# Mutating a nanobody against an enoyl-CoA hydratase/isomerase

The target is an enoyl-CoA hydratase/isomerase family protein from Planctomycetia.

Target sequence: MKNIIEVRKDVPSGTIVINNPASSNALTAFGLVQLREALDDLHQEKNVRAVILTGSQHIFCSGTDLKQLQSSLDSEQMLSEHQDTELLAELLMAMLRFPKPIIAALNGPAIGSGLALALAADFIIATETATLQCPEIHRGLVPGLTLGLLDFRMGGSIAARFGLLGAAMTPTEGKQLGLVHDIVDEELVWARAHQLAVDLAHGSAQAQQMCKRLLNETIAERLETTLTLGAAMVAASRTTSHATEGINAYLEKRSPEWD

Starting nanobody, numbered sequentially: QVQLQESGGGLVQAGGSLRLSCAASRSINGFDDLNWYRQPPGMQRELVATIDVVDFTNYADSVKGRFTISRDRARNTVYLQMNSLKPEDTGVYYCNAEGGPSIDAGYEDYWGQGTQVTVSS

Computed backbone of the complex, before any changes:
């Protein structure tokens, strides 16, 4: 059992830190459970008015560990991998329904399902060196959860650019597109997110909860269905010959052969 | 476009160390892979080390445990620390940035001009 989630309480913010640096802050099934528990903990803290989600060191979250995924598929642990995608979908919905604002403080790259975590937040503050990307299409995989959230936040045309093409988004591009709310120096990313929490604390918590429900409830029915289907598509894509080739090619640092 | 400039090569005795640097003219943080290749005398260019957007690294078997690739995102620089150098490590070392597709440029693939490393016995 490995604890990769840290919680810090600096009222009016509560901070959740993904601290798995040996795997570039990759998410594990245990980490997803801990992240959900951290949200519940910060919900119970009446003086916490906003949650900050960030990573340790220089990476926000790398998403799924493809080396571990390769191992699991080879060893017939595919049911465990499907359950992990469902856990992530449930966490993303919990974030979207969370009764306080969530601020993603991108201290570095947010990749794959790490980008999905950022997209499920209400605000994104980024350092200049962050990269936002869902490269699954380059791995023979489907970014099923992330694609739905890209569409939710920015619309289908932008979702296609980043989901179907797999292009990287800079923080500057993200700000121009309205996704990234502010860009600051690396050492200031948490402080800027904390200041946003302070600013949010001037408003009514109850009204903010109601506004967040309105924003997400108009698409919550569709988004829940979209994330459920997205999780199933992620799991299904992992069983294809293209996923096997794409994962192997990435780990061997060669171009994939899709024939 | 991105210009890559290698530095830090030179002559070193076997068992010694060198640190190569590759400075980029603009951000390379969004590229899929940042690589070091080498071309030994009279041989084909070969991949030595790679580091991706999330610092996942991979090394050629011949250099595992002796070489370390790293990066500094703020400085747009990639490094190769080479320890316990052997005469067979001699060659021209090239920095390479390999990107995913771009609407404007397609797949991006940039190379430095190379820096000579010579390991004497």
């Amino acid at each position: 059992m490995k604890n990769i989630i840290e919680v810090r309480k600096d009222v009016p913010s509560g901070t959740i830190v993904i601290n798995n640096p040996a795997s570039s802050n990759a998410l594990t099934a245990f980490g997803l459970v801990q992240l959900r528990e951290a949200l519940d903990d910060l919900h119970q803290e009446k003086n916490v008015r906003a949650v900050i989600l960030t990573g340790s060191q220089h990476i926000f979250c790398s998403g799924t560990d493809l080396k571990q995924l390769q191992s699991s598929l080879d060893s017939e642990q595919m049911l465990s991998e499907h359950q992990d995608t469902e856990l992530l979908a449930e966490l993303l919905m919990a974030m979207l329904r969370f009764p306080k604002p969530i601020i993603a403080a991108l201290n570095g790259p947010a990749i794959g399902s790490g980008l999905a975590l950022a997209l499920a937040a209400d605000f994104i503050i980024a350092t200049e060196t962050a990269t936002l990307q869902c490269p699954e299409i380059h791995r023979g995989l489907v970014p099923g959860l992330t694609l739905g959230l890209l569409d939710f936040r920015m619309g289908g045309s932008i979702a296609a650019r980043f989901g179907l093409l797999g292009a990287a988004m800079t923080p500057t591009e993200g700000k121009q597109l309205g996704l990234v709310h502010d860009i600051v120096d690396e050492e200031l990313v948490w402080a800027r997110a904390h200041q946003l929490a302070v600013d949010l604390a001037h408003g009514s918590a109850q009204a903010q909860q109601m506004c967040k429900r309105l924003l997400n409830e108009t698409i919550a029915e569709r988004l829940e269905t979209t994330l459920t289907l997205g999780a199933a598509m992620v799991a299904a894509s992992r069983t294809t010959s293209h996923a096997t080739e794409g994962i192997n090619a990435y780990l061997e640092k060669r171009s994939p052969e899709w024939d | 476009q991105v210009q890559l400039q290698e530095s830090g090569g030179g002559l070193v005795q076997a068992g010694g160390s060198l640190r190569l640097s590759c400075a980029a003219s603009r951000s390379i943080n969004g590229f899929d892979d940042l690589n070091w290749y080498r071309q030994p005398p009279g041989m084909q260019r070969e991949l030595v080390a790679t580091i991706d957007v999330v610092d996942f690294t991979n090394y050629a078997d011949s250099v595992k445990g002796r070489f370390t690739i790293s990066r500094d995102r703020a400085r747009n620089t990639v490094y190769l620390q080479m320890n316990s150098l052997k005469p067979e490590d001699t060659g021209v070392y090239y920095c390479n940035a390999e990107g995913g597709p771009s609407i404007d440029a397609g797949y991006e693939d940039y190379w430095g001009q190379g820096t000579q490393v010579t390991v004497s016995s």

All structures here are computed rather than measured, as is every verdict on whether a mutation strengthens, weakens or preserves binding.

## T50Y and N58H

What do two rings in CDR2 do?

Result: The variant underperforms the starting design in silico. Tyr50 packs against the target's Lys253, as threonine did, but His58 loses asparagine's contact with that lysine and its hydrogen bond to the target's Leu251 backbone. Binder Asp52 also loses its salt bridge to the lysine.

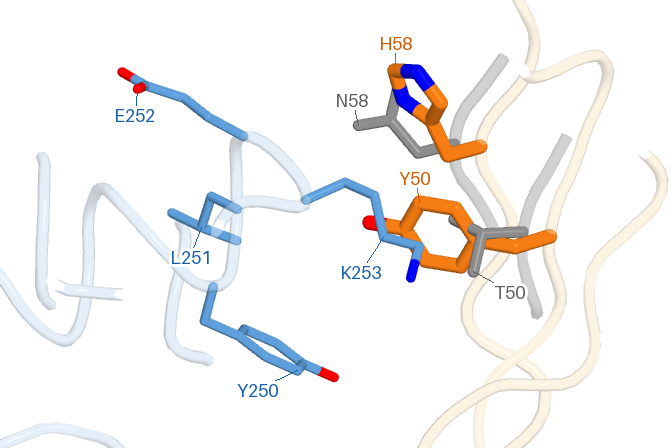
T50Y and N58H near target Leu251 and Lys253, with old side chains gray, new ones orange and target residues blue. These views use one predicted model apiece and draw its polar contacts as dashes; the description keeps to bonds found in a majority of the models.

## D32E, G100Y and P101N

How does a longer CDR1 acid fare alongside two CDR3 mutations?

Result: This combination outperforms the starting design in silico and becomes the baseline. Glu32 hydrogen-bonds to target His138 and forms a salt bridge with Arg139, where aspartate only grazed the surface. Tyr100 packs against target His138 and Ala167, which glycine left untouched. Asn101 gives up proline's packing on target Leu165, while binder Ile103 gains backbone hydrogen bonds. The added contacts plausibly help, though no mutation is tested alone.

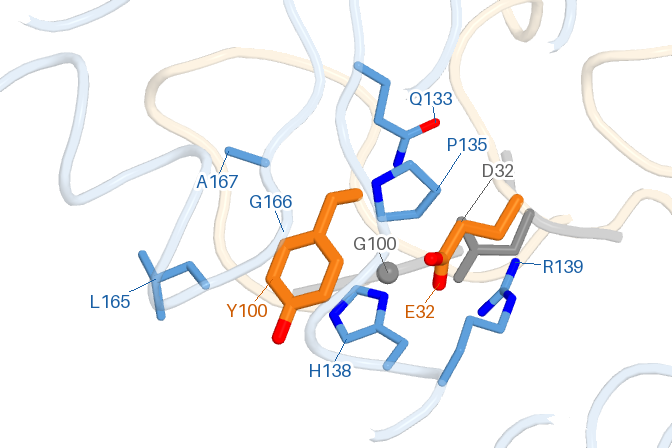
G100Y and D32E with target His138, Arg139 and Ala167.

## E32D and D104Y

What about shortening that acid and putting tyrosine in CDR3?

Result: In silico, the pair underperforms the baseline badly. Asp32 keeps the salt bridge to target Arg139 but loses His138, and Tyr104 finds no stable partner. The binder's Asn29 and Val53 also lose contacts, suggesting a disturbance beyond the mutated sites.

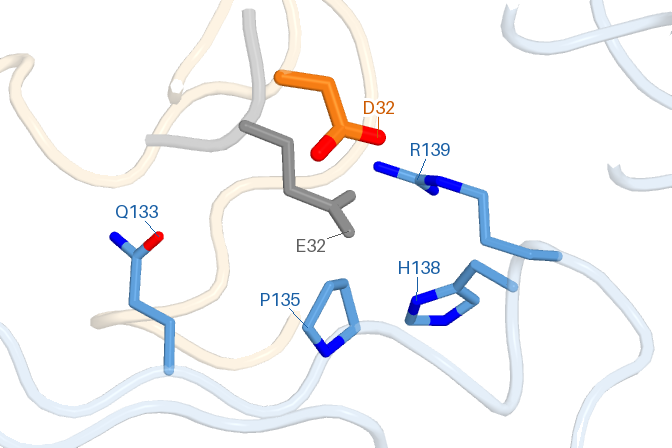
E32D beside target His138 and Arg139.

## F56T and I103L

What follows from a smaller CDR2 side chain and a differently branched one in CDR3?

Result: The variant underperforms in silico, and its pose shifts. Phe56 lay against the target's Tyr250, Leu251 and Lys253, whereas threonine only brushes Ser24. Ile103 packed against target Arg161, Phe162, Met169 and Glu173, but leucine ends up at Thr131. Either lost patch could explain the drop.

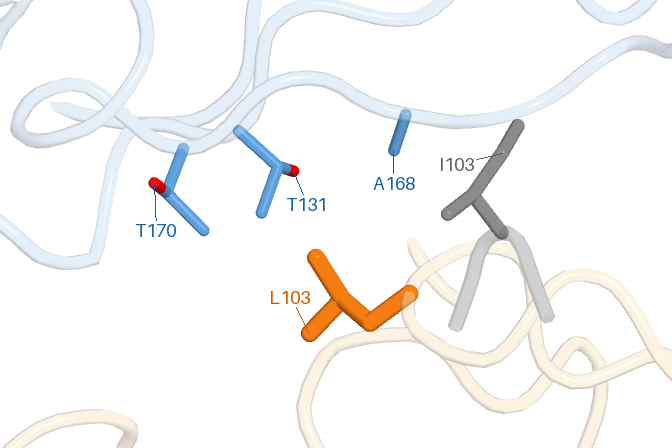
I103L near target Thr131 and Ala168, with the old binder overlaid on the new pose.

## D33E, D52W and Y100E

How does redistributing acids and rings across all three CDRs play out?

Result: It underperforms severely in silico, and no reliable pose emerges. In the baseline, binder Asp33 and Asp52 both pair with target Lys253, and Tyr100 covers His138 and Ala167. Both sites are altered, but without a trustworthy structure the cause remains open.

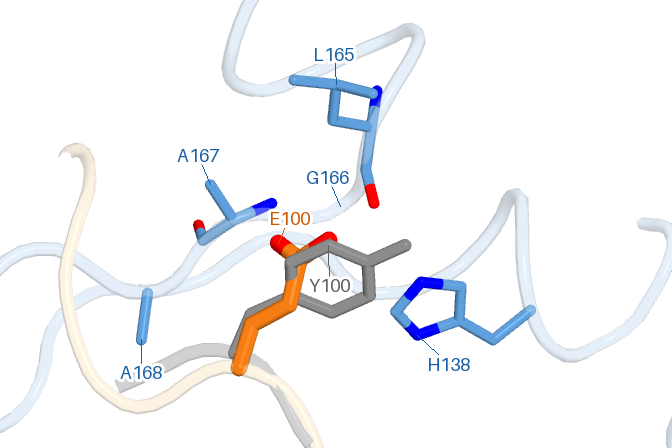
Y100E with target His138 and Ala167.

## T50S, Y100L and D104T

What happens with serine in CDR2, and leucine and threonine in CDR3?

Result: The baseline outperforms this variant by a wide margin in silico. Ser50, lacking threonine's methyl group, hardly reaches target Lys253. Leu100 keeps target His138 but loses Ala167, and Thr104 makes no lasting contact. The binder's Asp52 salt bridge and Asn58 hydrogen bond also disappear, so thinner packing may be only part of the cost.

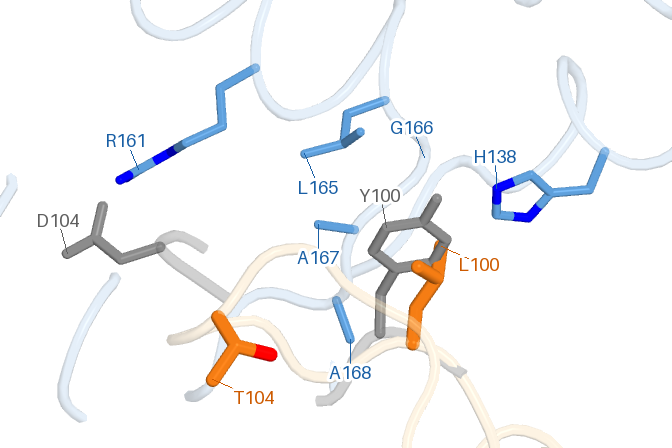
Y100L and D104T with target His138, Arg161 and Ala167.

## N29L and V53A

What if CDR1 gains a hydrophobic side chain while CDR2 has one trimmed?

Result: This pair heavily underperforms in silico. Leu29 packs on target Thr129, but Asn29's backbone hydrogen bond to Thr131 is gone. Val53 sat against target Pro109, Ile111 and Thr131, whereas alanine just skims Pro109, probably too short to fill the space.

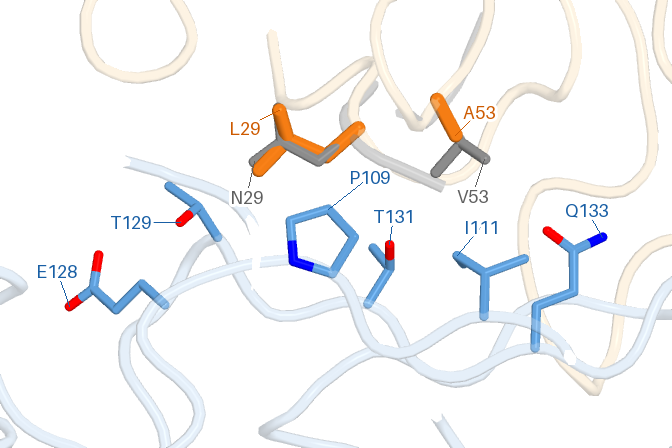
V53A and N29L among target Pro109, Ile111, Thr129 and Thr131.

## D52S and Y100F

What comes of removing a CDR2 charge and a CDR3 hydroxyl?

Result: The variant roughly matches the baseline in silico and is not adopted. Ser52 gives up aspartate's hydrogen bond to target Tyr250 and salt bridge to Lys253. Phe100 still packs on target His138, with Leu165 replacing Ala167. Unless the effects cancel, neither the charge nor the hydroxyl appears essential.

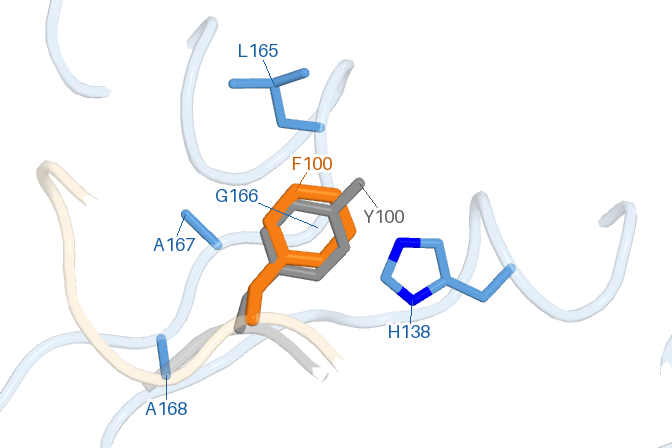
Y100F with target His138, Leu165 and Ala167.

## D52P and Y100W

And proline and tryptophan at those same positions?

Result: They underperform drastically in silico, with no dependable pose. Proline removes the acid facing target Tyr250 and Lys253 and constrains the CDR2 backbone, while tryptophan enlarges the ring at target His138. Since serine was tolerated, lost charge alone seems an unlikely explanation.

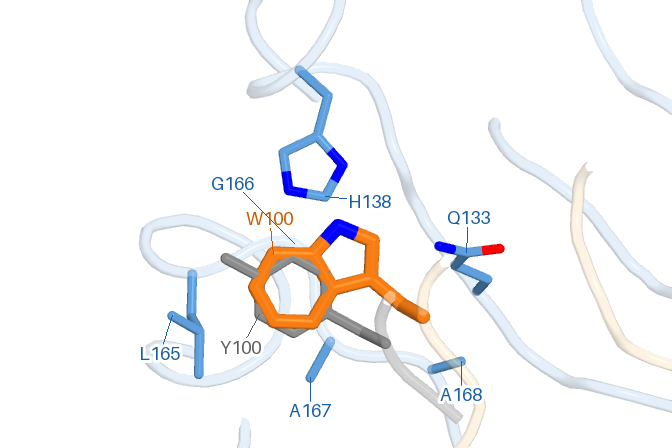
Y100W beside target His138 and Leu165.

## E32N and N58F

What do a neutral amide in CDR1 and a phenyl ring in CDR2 bring?

Result: Performance is about level in silico, so the baseline stays. Asn32 trades the target's His138 and Arg139 for a hydrogen bond to Gln133. Phe58 loses the hydrogen bond to target Leu251 but packs along Glu252 and Lys253. The new contacts may offset the old.

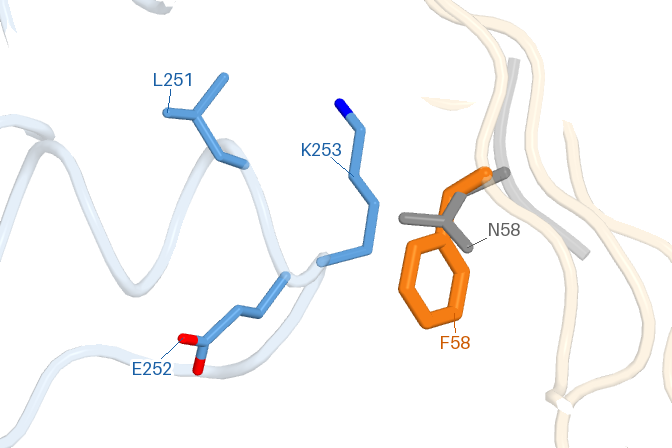
N58F beside target Leu251, Glu252 and Lys253.

## V54Y, Y100W and I103Q

How do larger rings in CDR2 and CDR3 combine with a polar residue at 103?

Result: Together they underperform in silico. Tyr54 keeps valine's backbone bond to target Ser24 and packing on Ile111, loses Ser62, and reaches Tyr250 and Arg139. Trp100 hydrogen-bonds to target His138 and packs there, so tryptophan can fit. Gln103, however, retains only a glancing contact with target Glu173, and losing isoleucine's packing may outweigh the gains.

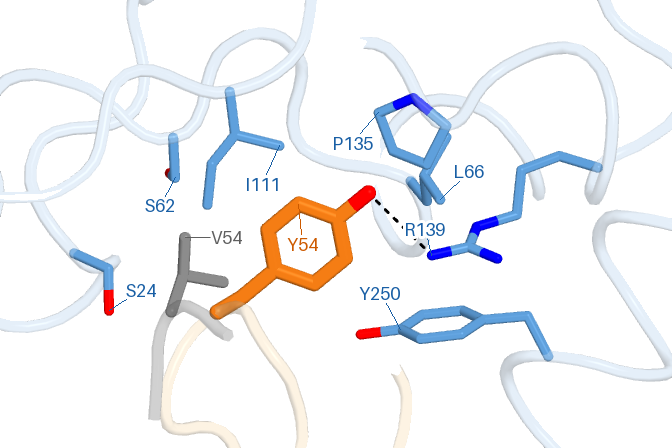
V54Y with target Ser24, Ile111, Arg139 and Tyr250.

## G30P, D52E and I103D

What is the effect of a CDR1 proline, a longer CDR2 acid and a new CDR3 acid?

Result: The variant underperforms sharply in silico. Pro30, like glycine, makes only light contact, and Glu52 preserves the bonds to target Tyr250 and Lys253, although binder Phe56 loses its packing there. Asp103 abandons isoleucine's contacts and sits near target Glu173, where like charges probably repel.

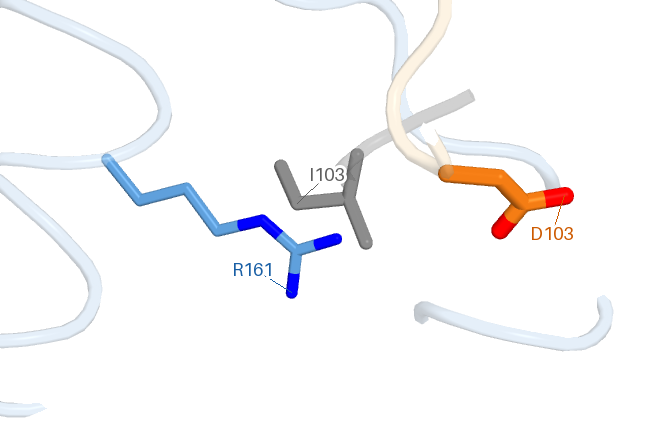
I103D near target Arg161, with the old binder overlaid on the new pose.

## N101P and A105S

What does restoring proline and adding a hydroxyl do to CDR3?

Result: This variant outperforms the baseline in silico and replaces it. The mutated residues' own contacts do not explain why: position 101 still grazes target Ala168 and Thr170, and position 105 merely brushes Leu165 instead of Arg161. Elsewhere, binder Tyr100 gains a backbone-to-backbone hydrogen bond with target Ala168, and Glu32 bonds to Gln133. Proline may steady the loop.

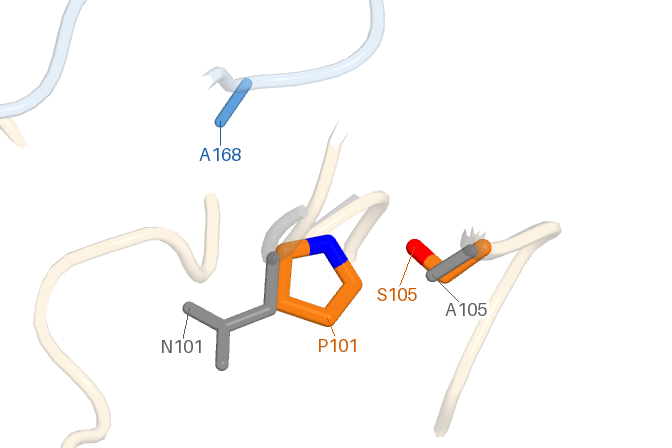
N101P and A105S near target Ala168.

## E32D and D104Y

How does this pair fare with Pro101 and Ser105 in place?

Result: Now it outperforms the baseline in silico and is kept. Asp32 loses target His138 but retains the hydrogen bond to Gln133. Asp104 had a salt bridge with target Arg161 but lay close to the like-charged Glu173, and tyrosine instead packs against that glutamate. Relieved repulsion may contribute, but the pair's earlier poor showing suggests that any benefit depends on the surrounding loop.

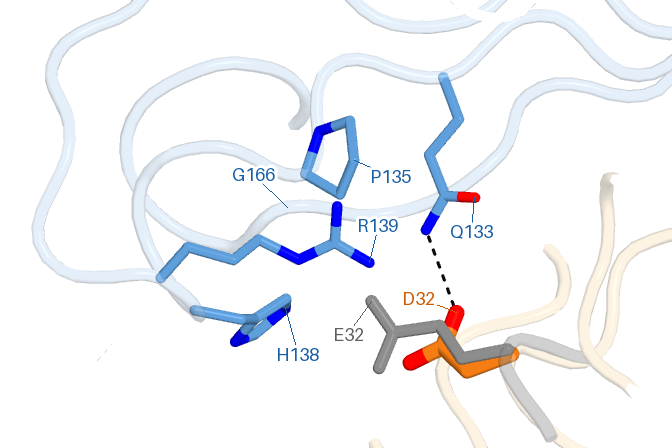
E32D with target Gln133 and His138.

## The final design

This last variant is the best overall, far outperforming the start in silico with a confidently predicted interface. Positions 32 and 101 have reverted, leaving G100Y, D104Y and A105S.

Final sequence: QVQLQESGGGLVQAGGSLRLSCAASRSINGFDDLNWYRQPPGMQRELVATIDVVDFTNYADSVKGRFTISRDRARNTVYLQMNSLKPEDTGVYYCNAEGYPSIYSGYEDYWGQGTQVTVSS

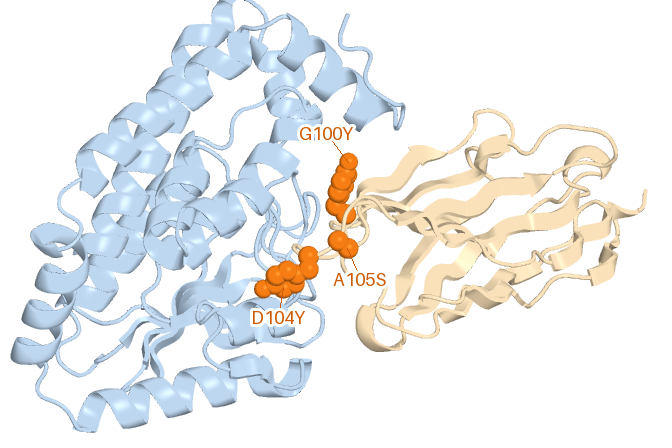
The final complex, with the target pale blue, the binder pale orange and side chains that differ from the start as orange spheres.

## What the predictions favor

In CDR3, the predictions favor an aromatic residue at 100 against target His138 and Leu165, with tyrosine retained and phenylalanine apparently tolerated. They favor isoleucine at 103 against target Ile158, Arg161, Phe162 and Met169. Both positions also pair their backbones with target Ala168. Tyr104 suits target Glu173 when accompanied by Pro101 and Ser105.

In CDR2, the preferred pattern is valines at 53 and 54 over target Ile111, and Phe56 against target Tyr250, Leu251 and Lys253. Binder Thr50, Asp52, Asn58 and CDR1's Asp33 surround that lysine, though Ser52 and Phe58 appear acceptable. CDR1 also supplies Asn29's backbone bond to target Thr131 and a polar residue at 32 for target Gln133.

The predictions argue against polar or acidic residues at 103, shrinking 53 or 56, and proline or tryptophan at 52. Each was tested alongside other mutations, so these cautions remain inferences.